# Minibinder design against an Oceanospirillaceae nucleotidyl transferase domain

The starting design was a 66-residue minibinder that laid two helices against a mostly helical face of its target, a polymerase nucleotidyl transferase domain-containing protein from Oceanospirillaceae.

Target sequence: MTEDRLMLTLIEHNRSRIIDACQQFQVQRLSLFGSAATDQFNEQASDIDLLVEFNAQLKPTEYSACYFGLLSHLEVLLDRDIDLLTRSSLKNPYLKASIESTQQVLFDAA

Starting binder sequence: SEEEARRVMQIVLDYAMRRARRRGLSPEEARAELRKAFERFEADILALMPREAFERRKRELEARIQ

A model of the two together, with the target as the first chain:
């Protein structure tokens, strides 16, 4: 089983629990994107790459609590390291374009 | 406000320490994890406090890891 197929199986098996976590931590949108969206492999970057957008109304402490709460929850749920990127962290236009072209939306509160 | 930023930084520390405990990391490895977590949240923290204050607080928190 390739790593990409294992990752997708893990995500689909836990889909309802991931959705529940998104609702718990005020996520507006959560997307999966492949490690192919980066040019570099390392042990940390090749696990699970997620792009998150939170409720824009969150105050700074609420936002950070939701971010790290979601991150910690998913690390435990999926038993893997997670690279959780926010839209504000996307500075590289090539990375941004690659994510937009490859992402699979897992949750959208809209 | 700088008070909000310090609360955010405490949340980052709490996450890094929980991760370090789960992974059985040495103090040096835990400090590296904390630095990586701060890098993830740097822009958000700098929106709330000056860089000098952020760097000073970061050093204080790293020093507490024993």
């Amino acid at each position: 089983m390739t790593e990409d197929r294992l990752m997708l199986t893990l995500i689909e098996h836990n889909r309802s629990r991931i959705i529940d976590a998104c609702q718990q931590f005020q996520v507006q949108r959560l997307s999966l994107f492949g490690s192919a969206a980066t040019d570099q492999f390392n042990e940390q970057a090749s696990d699970i790459d997620l792009l998150v957008e939170f409720n824009a109304q969150l105050k700074p402490t609420e936002y950070s609590a939701c971010y790290f709460g979601l991150l910690s929850h998913l690390e435990v749920l999926l038993d893997r390291d997670i690279d959780l990127l926010t839209r504000s962290s996307l500075k590289n236009p090539y990375l941004k374009a690659s994510i937009e072209s490859t992402q699979q939306v897992l949750f959208d509160a809209a | 406000s700088e008070e909000e930023a310090r609360r955010v930084m405490q949340i980052v520390l709490d996450y890094a320490m929980r991760r370090a405990r789960r992974r059985g990391l040495s103090p040096e490895e835990a400090r590296a994890e904390l630095r990586k977590a701060f890098e993830r949240f740097e822009a958000d923290i700098l929106a709330l406090m000056p860089r000098e204050a952020f760097e000073r607080r970061k050093r204080e928190l790293e020093a507490r890891i024993q």

On the binder's first helix, Val8, Ile11, Val12 and Tyr15 covered a largely nonpolar strip running from target Pro60 past Phe68 to Leu71. Further along, binder Arg19, Arg22 and Arg23 formed salt bridges in an acidic patch made by target Glu75 and Asp81. From the second helix, Phe41 sat among target Tyr63, Ser64, Tyr67 and Phe68, and Leu48 rested on Pro60. All structures and outcomes here were computed, with nothing measured in the lab. Each step changed binder residues in the working design, the best one up to that point.

Step 1. Introduced into this binder, R22K and R23K were a large setback for predicted binding. Lys23 kept the salt bridge to target Asp81, but Lys22 only grazed Glu75 and Val76, losing the bridge to Glu75. Charge alone seemed insufficient at position 22, where arginine's longer reach may have mattered.

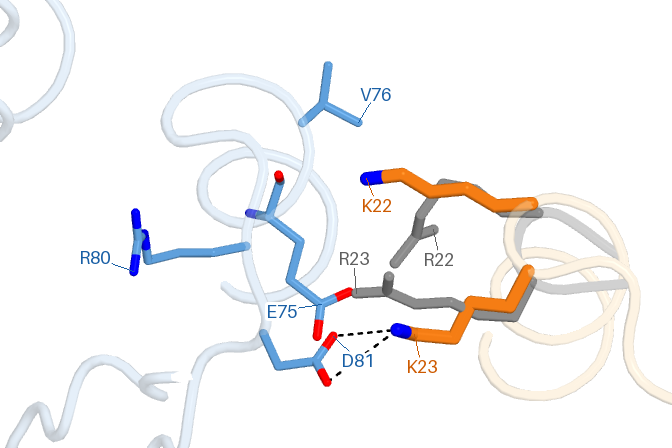
R22K and R23K, with old side chains in gray, new ones in orange, and target Glu75, Val76, Arg80 and Asp81 in blue. The close-ups each come from a single predicted structure, whose polar contacts are dashed; some don't hold up in repeat predictions, and the text doesn't count them.

Step 2. The takeaway for R7W with R18Y was that predicted binding deteriorated sharply. Both arginines had been peripheral, Arg7 brushing target Thr61 and Arg18 brushing Phe68 and Ser72. With aromatic rings there, the binder could not be placed reliably, which such slight contacts did not explain.

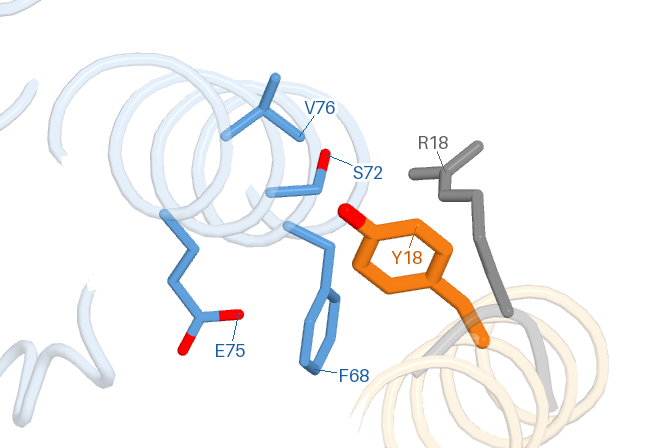
R18Y beside target Phe68, Ser72, Glu75 and Val76.

Step 3. With E4M and R22K made, binding was likely to be much poorer. Met4 settled against target Pro60, which Glu4 had only skimmed, and binder Ile11 traded Ala65 for Thr61. Lys22 again missed the salt bridge to Glu75, making that loss the common suspect with step 1.

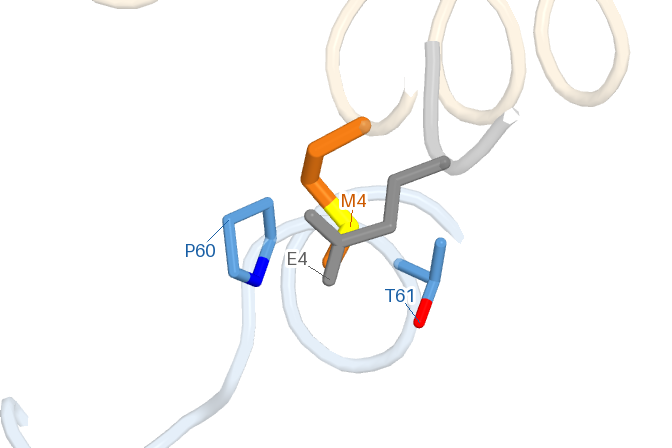
E4M beside target Pro60 and Thr61.

Step 4. Once E4R and F41I were introduced, the design became a far weaker binder in the prediction. No dependable pose emerged. Isoleucine may have fitted poorly where Phe41 had met the target's aromatic cluster, though the charge reversal near Pro60 and Thr61 could also have contributed.

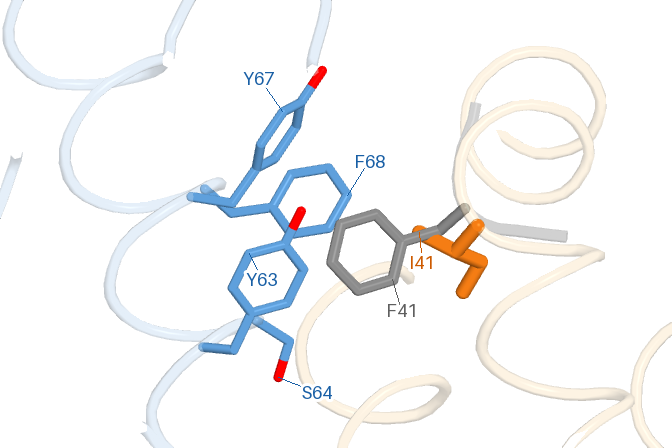
F41I overlaid on the earlier pose, with target Tyr63, Ser64, Tyr67 and Phe68.

Step 5. R19N and F41V together were a major setback for modelled binding. Asn19, short and neutral, lost the salt bridges to target Glu75 and Asp81, and binder Arg23 lost its own to Asp81. Val41 reached only Phe68, so both the charged and aromatic patches gave up contacts.

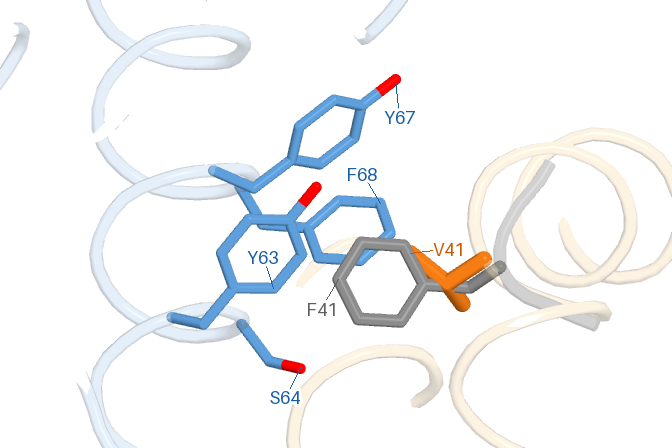
F41V among target Tyr63, Ser64, Tyr67 and Phe68.

Step 6. For E4D with F41L, the takeaway was that predicted binding improved. Asp4 lay lightly against target Thr61. Leu41 kept Ser64 and Phe68 but released the tyrosines, while binder Arg40 moved against Phe68 and Leu71, and Ile11 exchanged Phe68 for Thr61. The new Arg40 contacts may have compensated for the missing ring. This became the working design.

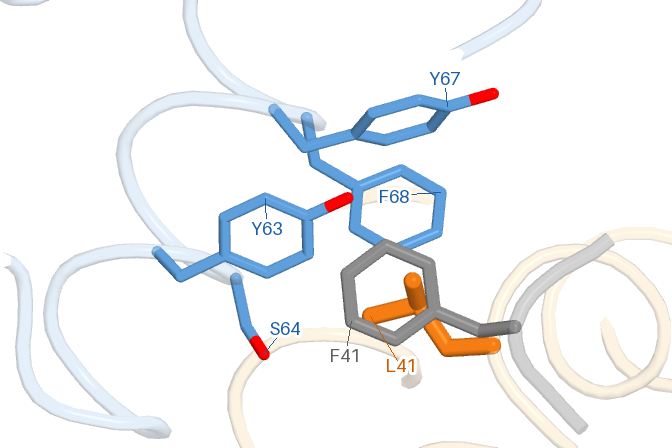
F41L among target Tyr63, Ser64, Tyr67 and Phe68.

Step 7. Given V8N and I11M, binding was likely to be far poorer. Val8 and Ile11 had together covered target Pro60, Thr61, Ser64 and Ala65, and the variant had no trustworthy placement. A polar amide and a longer, flexible chain probably suited this close-fitting stretch badly.

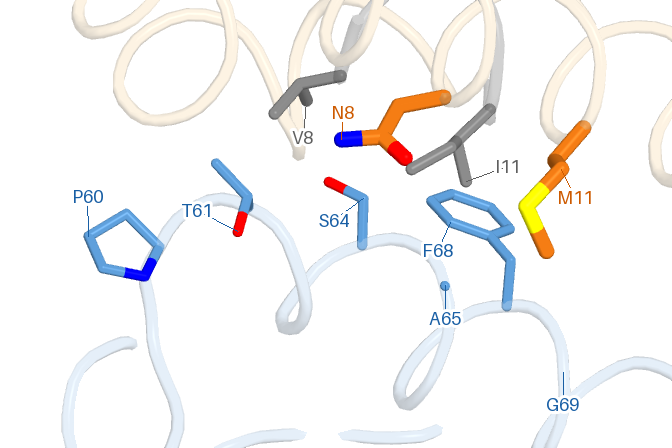
V8N and I11M against target Pro60, Thr61, Ser64, Ala65, Phe68 and Gly69.

Step 8. Once V8S and A37L were in, the design was predicted to be a much weaker binder. Its position on the target became uncertain. Serine removed nonpolar surface facing target Pro60, while leucine added bulk where Ala37 had met Phe68; either could have been responsible.

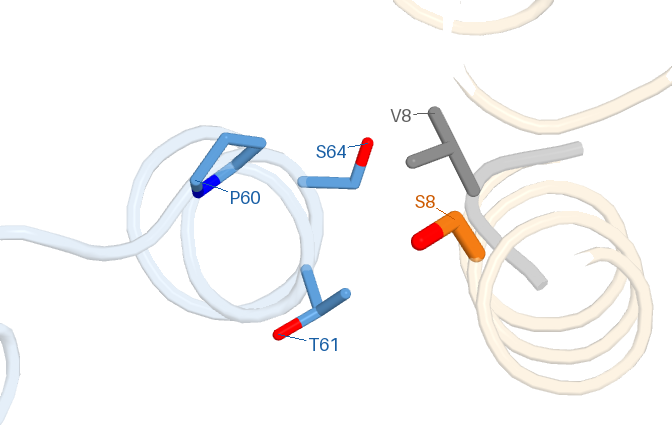
V8S near target Pro60, Thr61 and Ser64.

Step 9. Introduced together, L41R and L48F were a severe setback for computed binding. Arg41 lay along target Tyr63, Tyr67 and Phe68, and Phe48 stayed on Pro60. However, binder Arg40 lost its Phe68 contact and a hydrogen bond to Tyr67. Putting another charge among these rings may have cost more than the added contact returned.

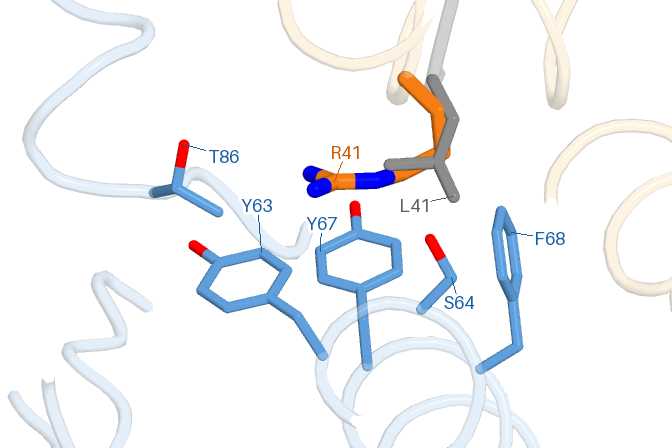
L41R with target Tyr63, Ser64, Tyr67, Phe68 and Thr86.

Step 10. The takeaway for Y15H with R19Y was that modelled binding deteriorated. Tyr15 had spanned target Phe68, Leu71, Ser72 and Glu75, hydrogen bonding to the last, whereas His15 kept only Phe68. Tyr19 offered Asp81 a hydrogen bond in place of Arg19's salt bridges, probably an incomplete substitute.

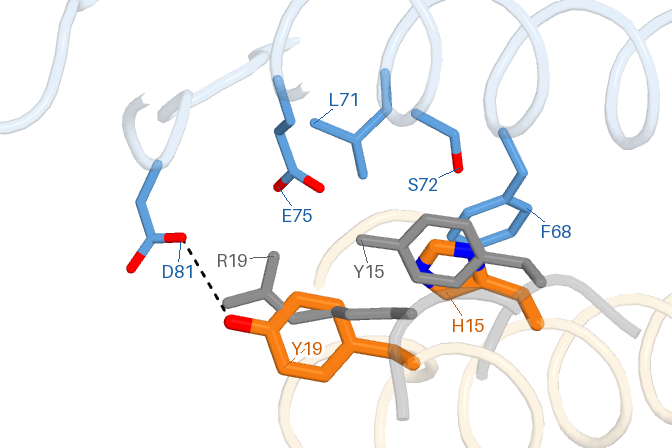
Y15H and R19Y with target Phe68, Leu71, Ser72, Glu75 and Asp81.

Step 11. With A37R and D44M made, binding was likely to be better. Arg37 kept alanine's contact with target Phe68. Met44 reached Pro60 and Tyr63, where Asp44 had only brushed Tyr63, and a nonpolar chain plausibly suited those rings better than a carboxylate. Binder Ile11 returned from Thr61 to Phe68, and Arg40 left Tyr67. Both changes entered the working design.

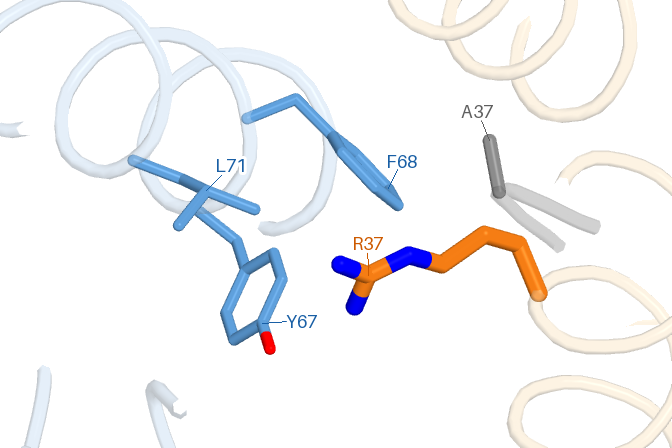
A37R near target Tyr67, Phe68 and Leu71.

Step 12. Once V8S and I11L were introduced, the design became a far weaker binder in the model. Ser8 hydrogen bonded to target Ser64 but gave up Pro60 and Thr61, and Leu11 retained only Phe68. The binder shifted, taking its Tyr15 off Phe68. New salt bridges from binder Arg18 and Arg19 apparently could not replace the lost packing.

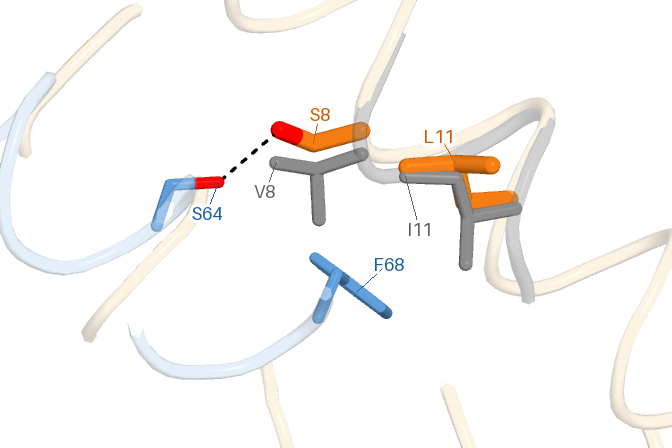
V8S and I11L near target Ser64 and Phe68, with the old binder overlaid on the new pose.

Step 13. In this binder, I11T and R22H were a large setback for predicted binding. The smaller Thr11 held target Phe68 but lost Ser64 and Ala65. His22, shorter and mostly uncharged, abandoned Glu75 and Val76. Binder Arg37 and Arg40 found new contacts, seemingly too little to offset these losses.

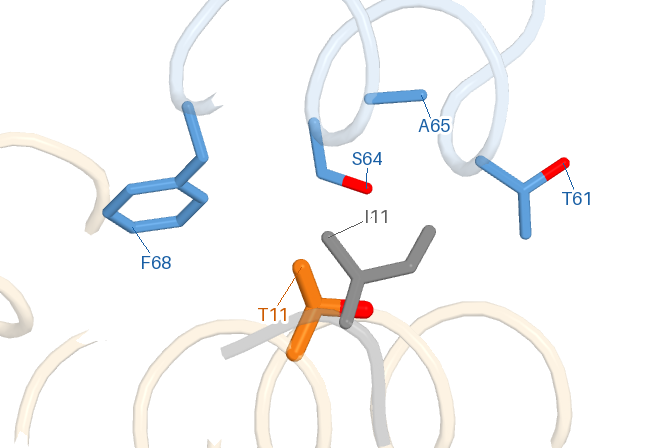
I11T with target Thr61, Ser64, Ala65 and Phe68.

Step 14. For D4R with Y15T, the takeaway was that computed binding deteriorated steeply. The complex could not be modelled with confidence. Threonine was probably too short to link target Phe68 and Glu75 as Tyr15 had, but Arg4, replacing an aspartate against Thr61, had also appeared in step 4 and remained a suspect.

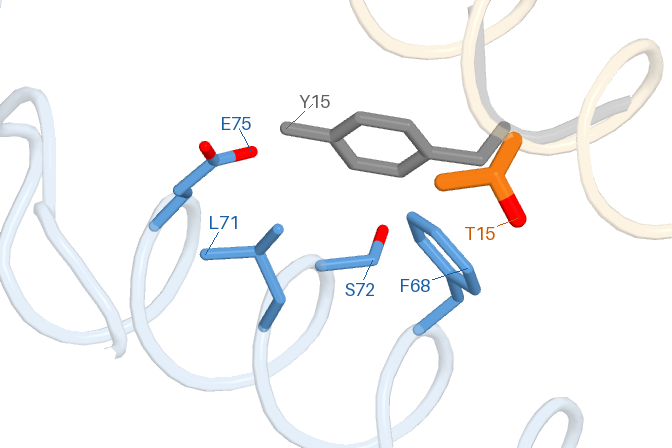
Y15T overlaid on the earlier pose, with target Phe68, Leu71, Ser72 and Glu75.

Step 15. With R18S and R22I made, binding was expected to be much poorer. Neither new residue held on to the target, and binder Tyr15 lost packing against Ser72 and Glu75. Since Arg18 had made only glancing contact, losing Arg22's bridge to Glu75 was the likelier cause.

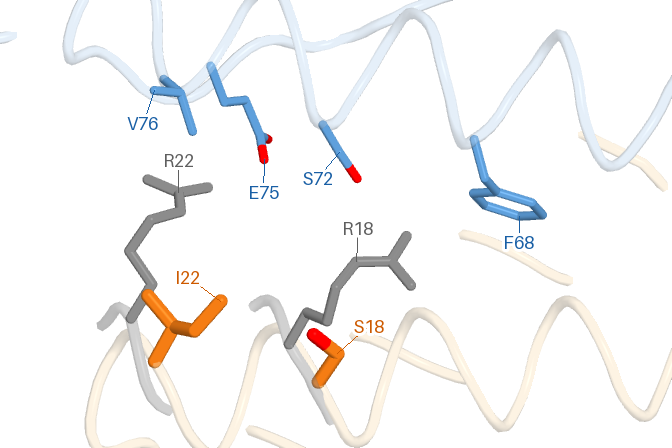
R18S and R22I near target Phe68, Ser72, Glu75 and Val76.

Step 16. Once A16V and L41F were introduced, the design became a tighter binder in the prediction. Leu41 had by then touched only target Phe68; the restored phenylalanine also engaged Tyr63, Ser64 and Tyr67. That broader fit was the probable source of the gain, though Val16, off the interface like Ala16, could have helped indirectly. Both were carried forward.

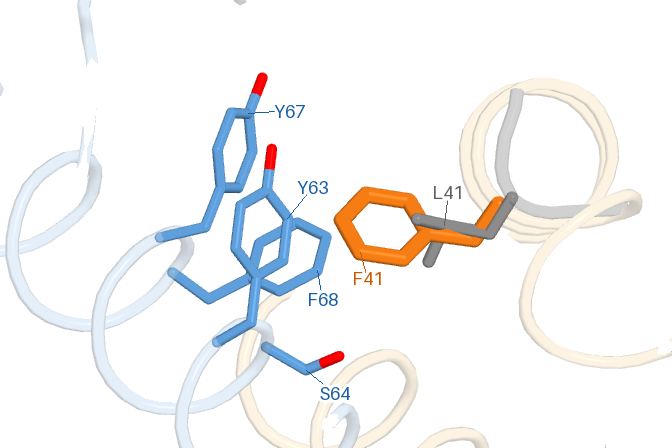
L41F among target Tyr63, Ser64, Tyr67 and Phe68.

Step 17. Y15V and R19H together were a major setback for modelled binding. Val15 lost target Phe68, Ser72 and the hydrogen bond to Glu75. His19 touched Ala45 and hydrogen bonded to Asp81 but formed no salt bridge. The binder moved, pulling its Val8 off Pro60, which suggested that the replaced residues had helped hold it in register.

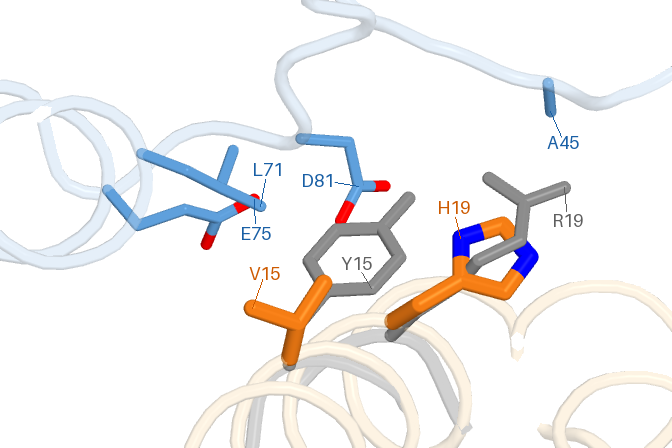
Y15V and R19H near target Ala45, Leu71, Glu75 and Asp81, with the old binder overlaid on the new pose.

Step 18. The takeaway for V12I with A47G was that predicted binding held steady. Ile12 met target Phe68 as valine had, and position 47 stayed clear of the target. The working design was left unchanged.

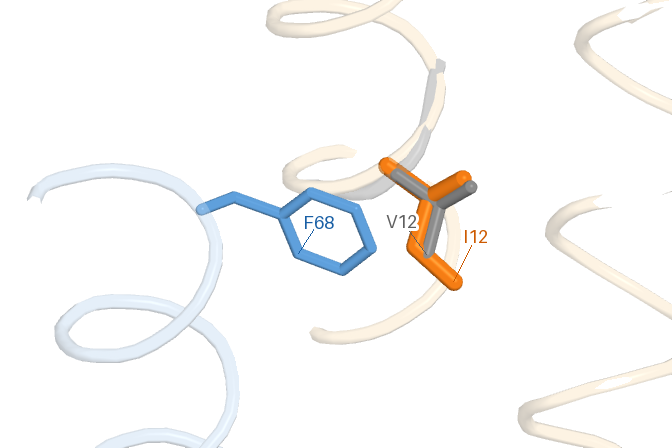
V12I beside target Phe68.

The best design overall came from step 16 and was predicted to bind far better than the start, with a confidently modelled interface. It carried E4D, A16V, A37R and D44M, with position 41 back at phenylalanine and Arg40 forming a salt bridge to target Asp83.

Final binder sequence: SEEDARRVMQIVLDYVMRRARRRGLSPEEARAELRKRFERFEAMILALMPREAFERRKRELEARIQ

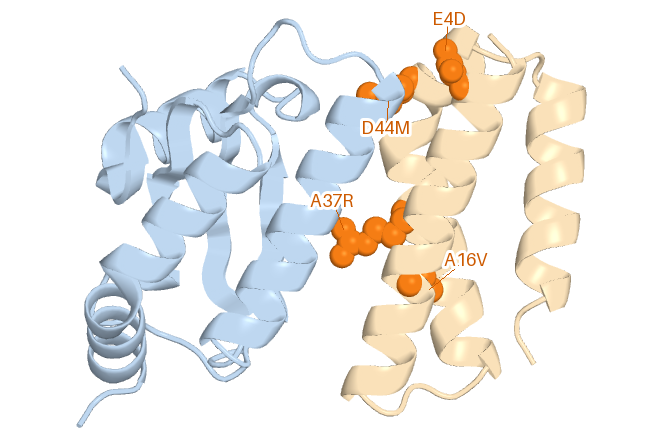
The final complex, with the target in pale blue, the binder in pale orange, and side chains differing from the start as orange spheres.

Because changes came in pairs, preferences at single positions remained inferences. Along the target strip from Pro60 to Phe68, the predictions favored compact nonpolar binder residues: Val8, Ile11, and valine or isoleucine at 12. They favored Phe41 in the aromatic cluster, with leucine workable, and Met44 and Leu48 over Pro60. Tyr15 supplied both a ring for target Phe68 and a hydrogen bond to Glu75. The acidic patch was best served by arginine at 19 and 22, with a positive residue at 23.

The predictions disfavored designs with polar residues at 8, substitutes for Ile11, smaller side chains at 15, or replacements for Arg19 or Arg22, even lysine at 22. Designs with valine, isoleucine or arginine at 41, or arginine at 4, also fared poorly.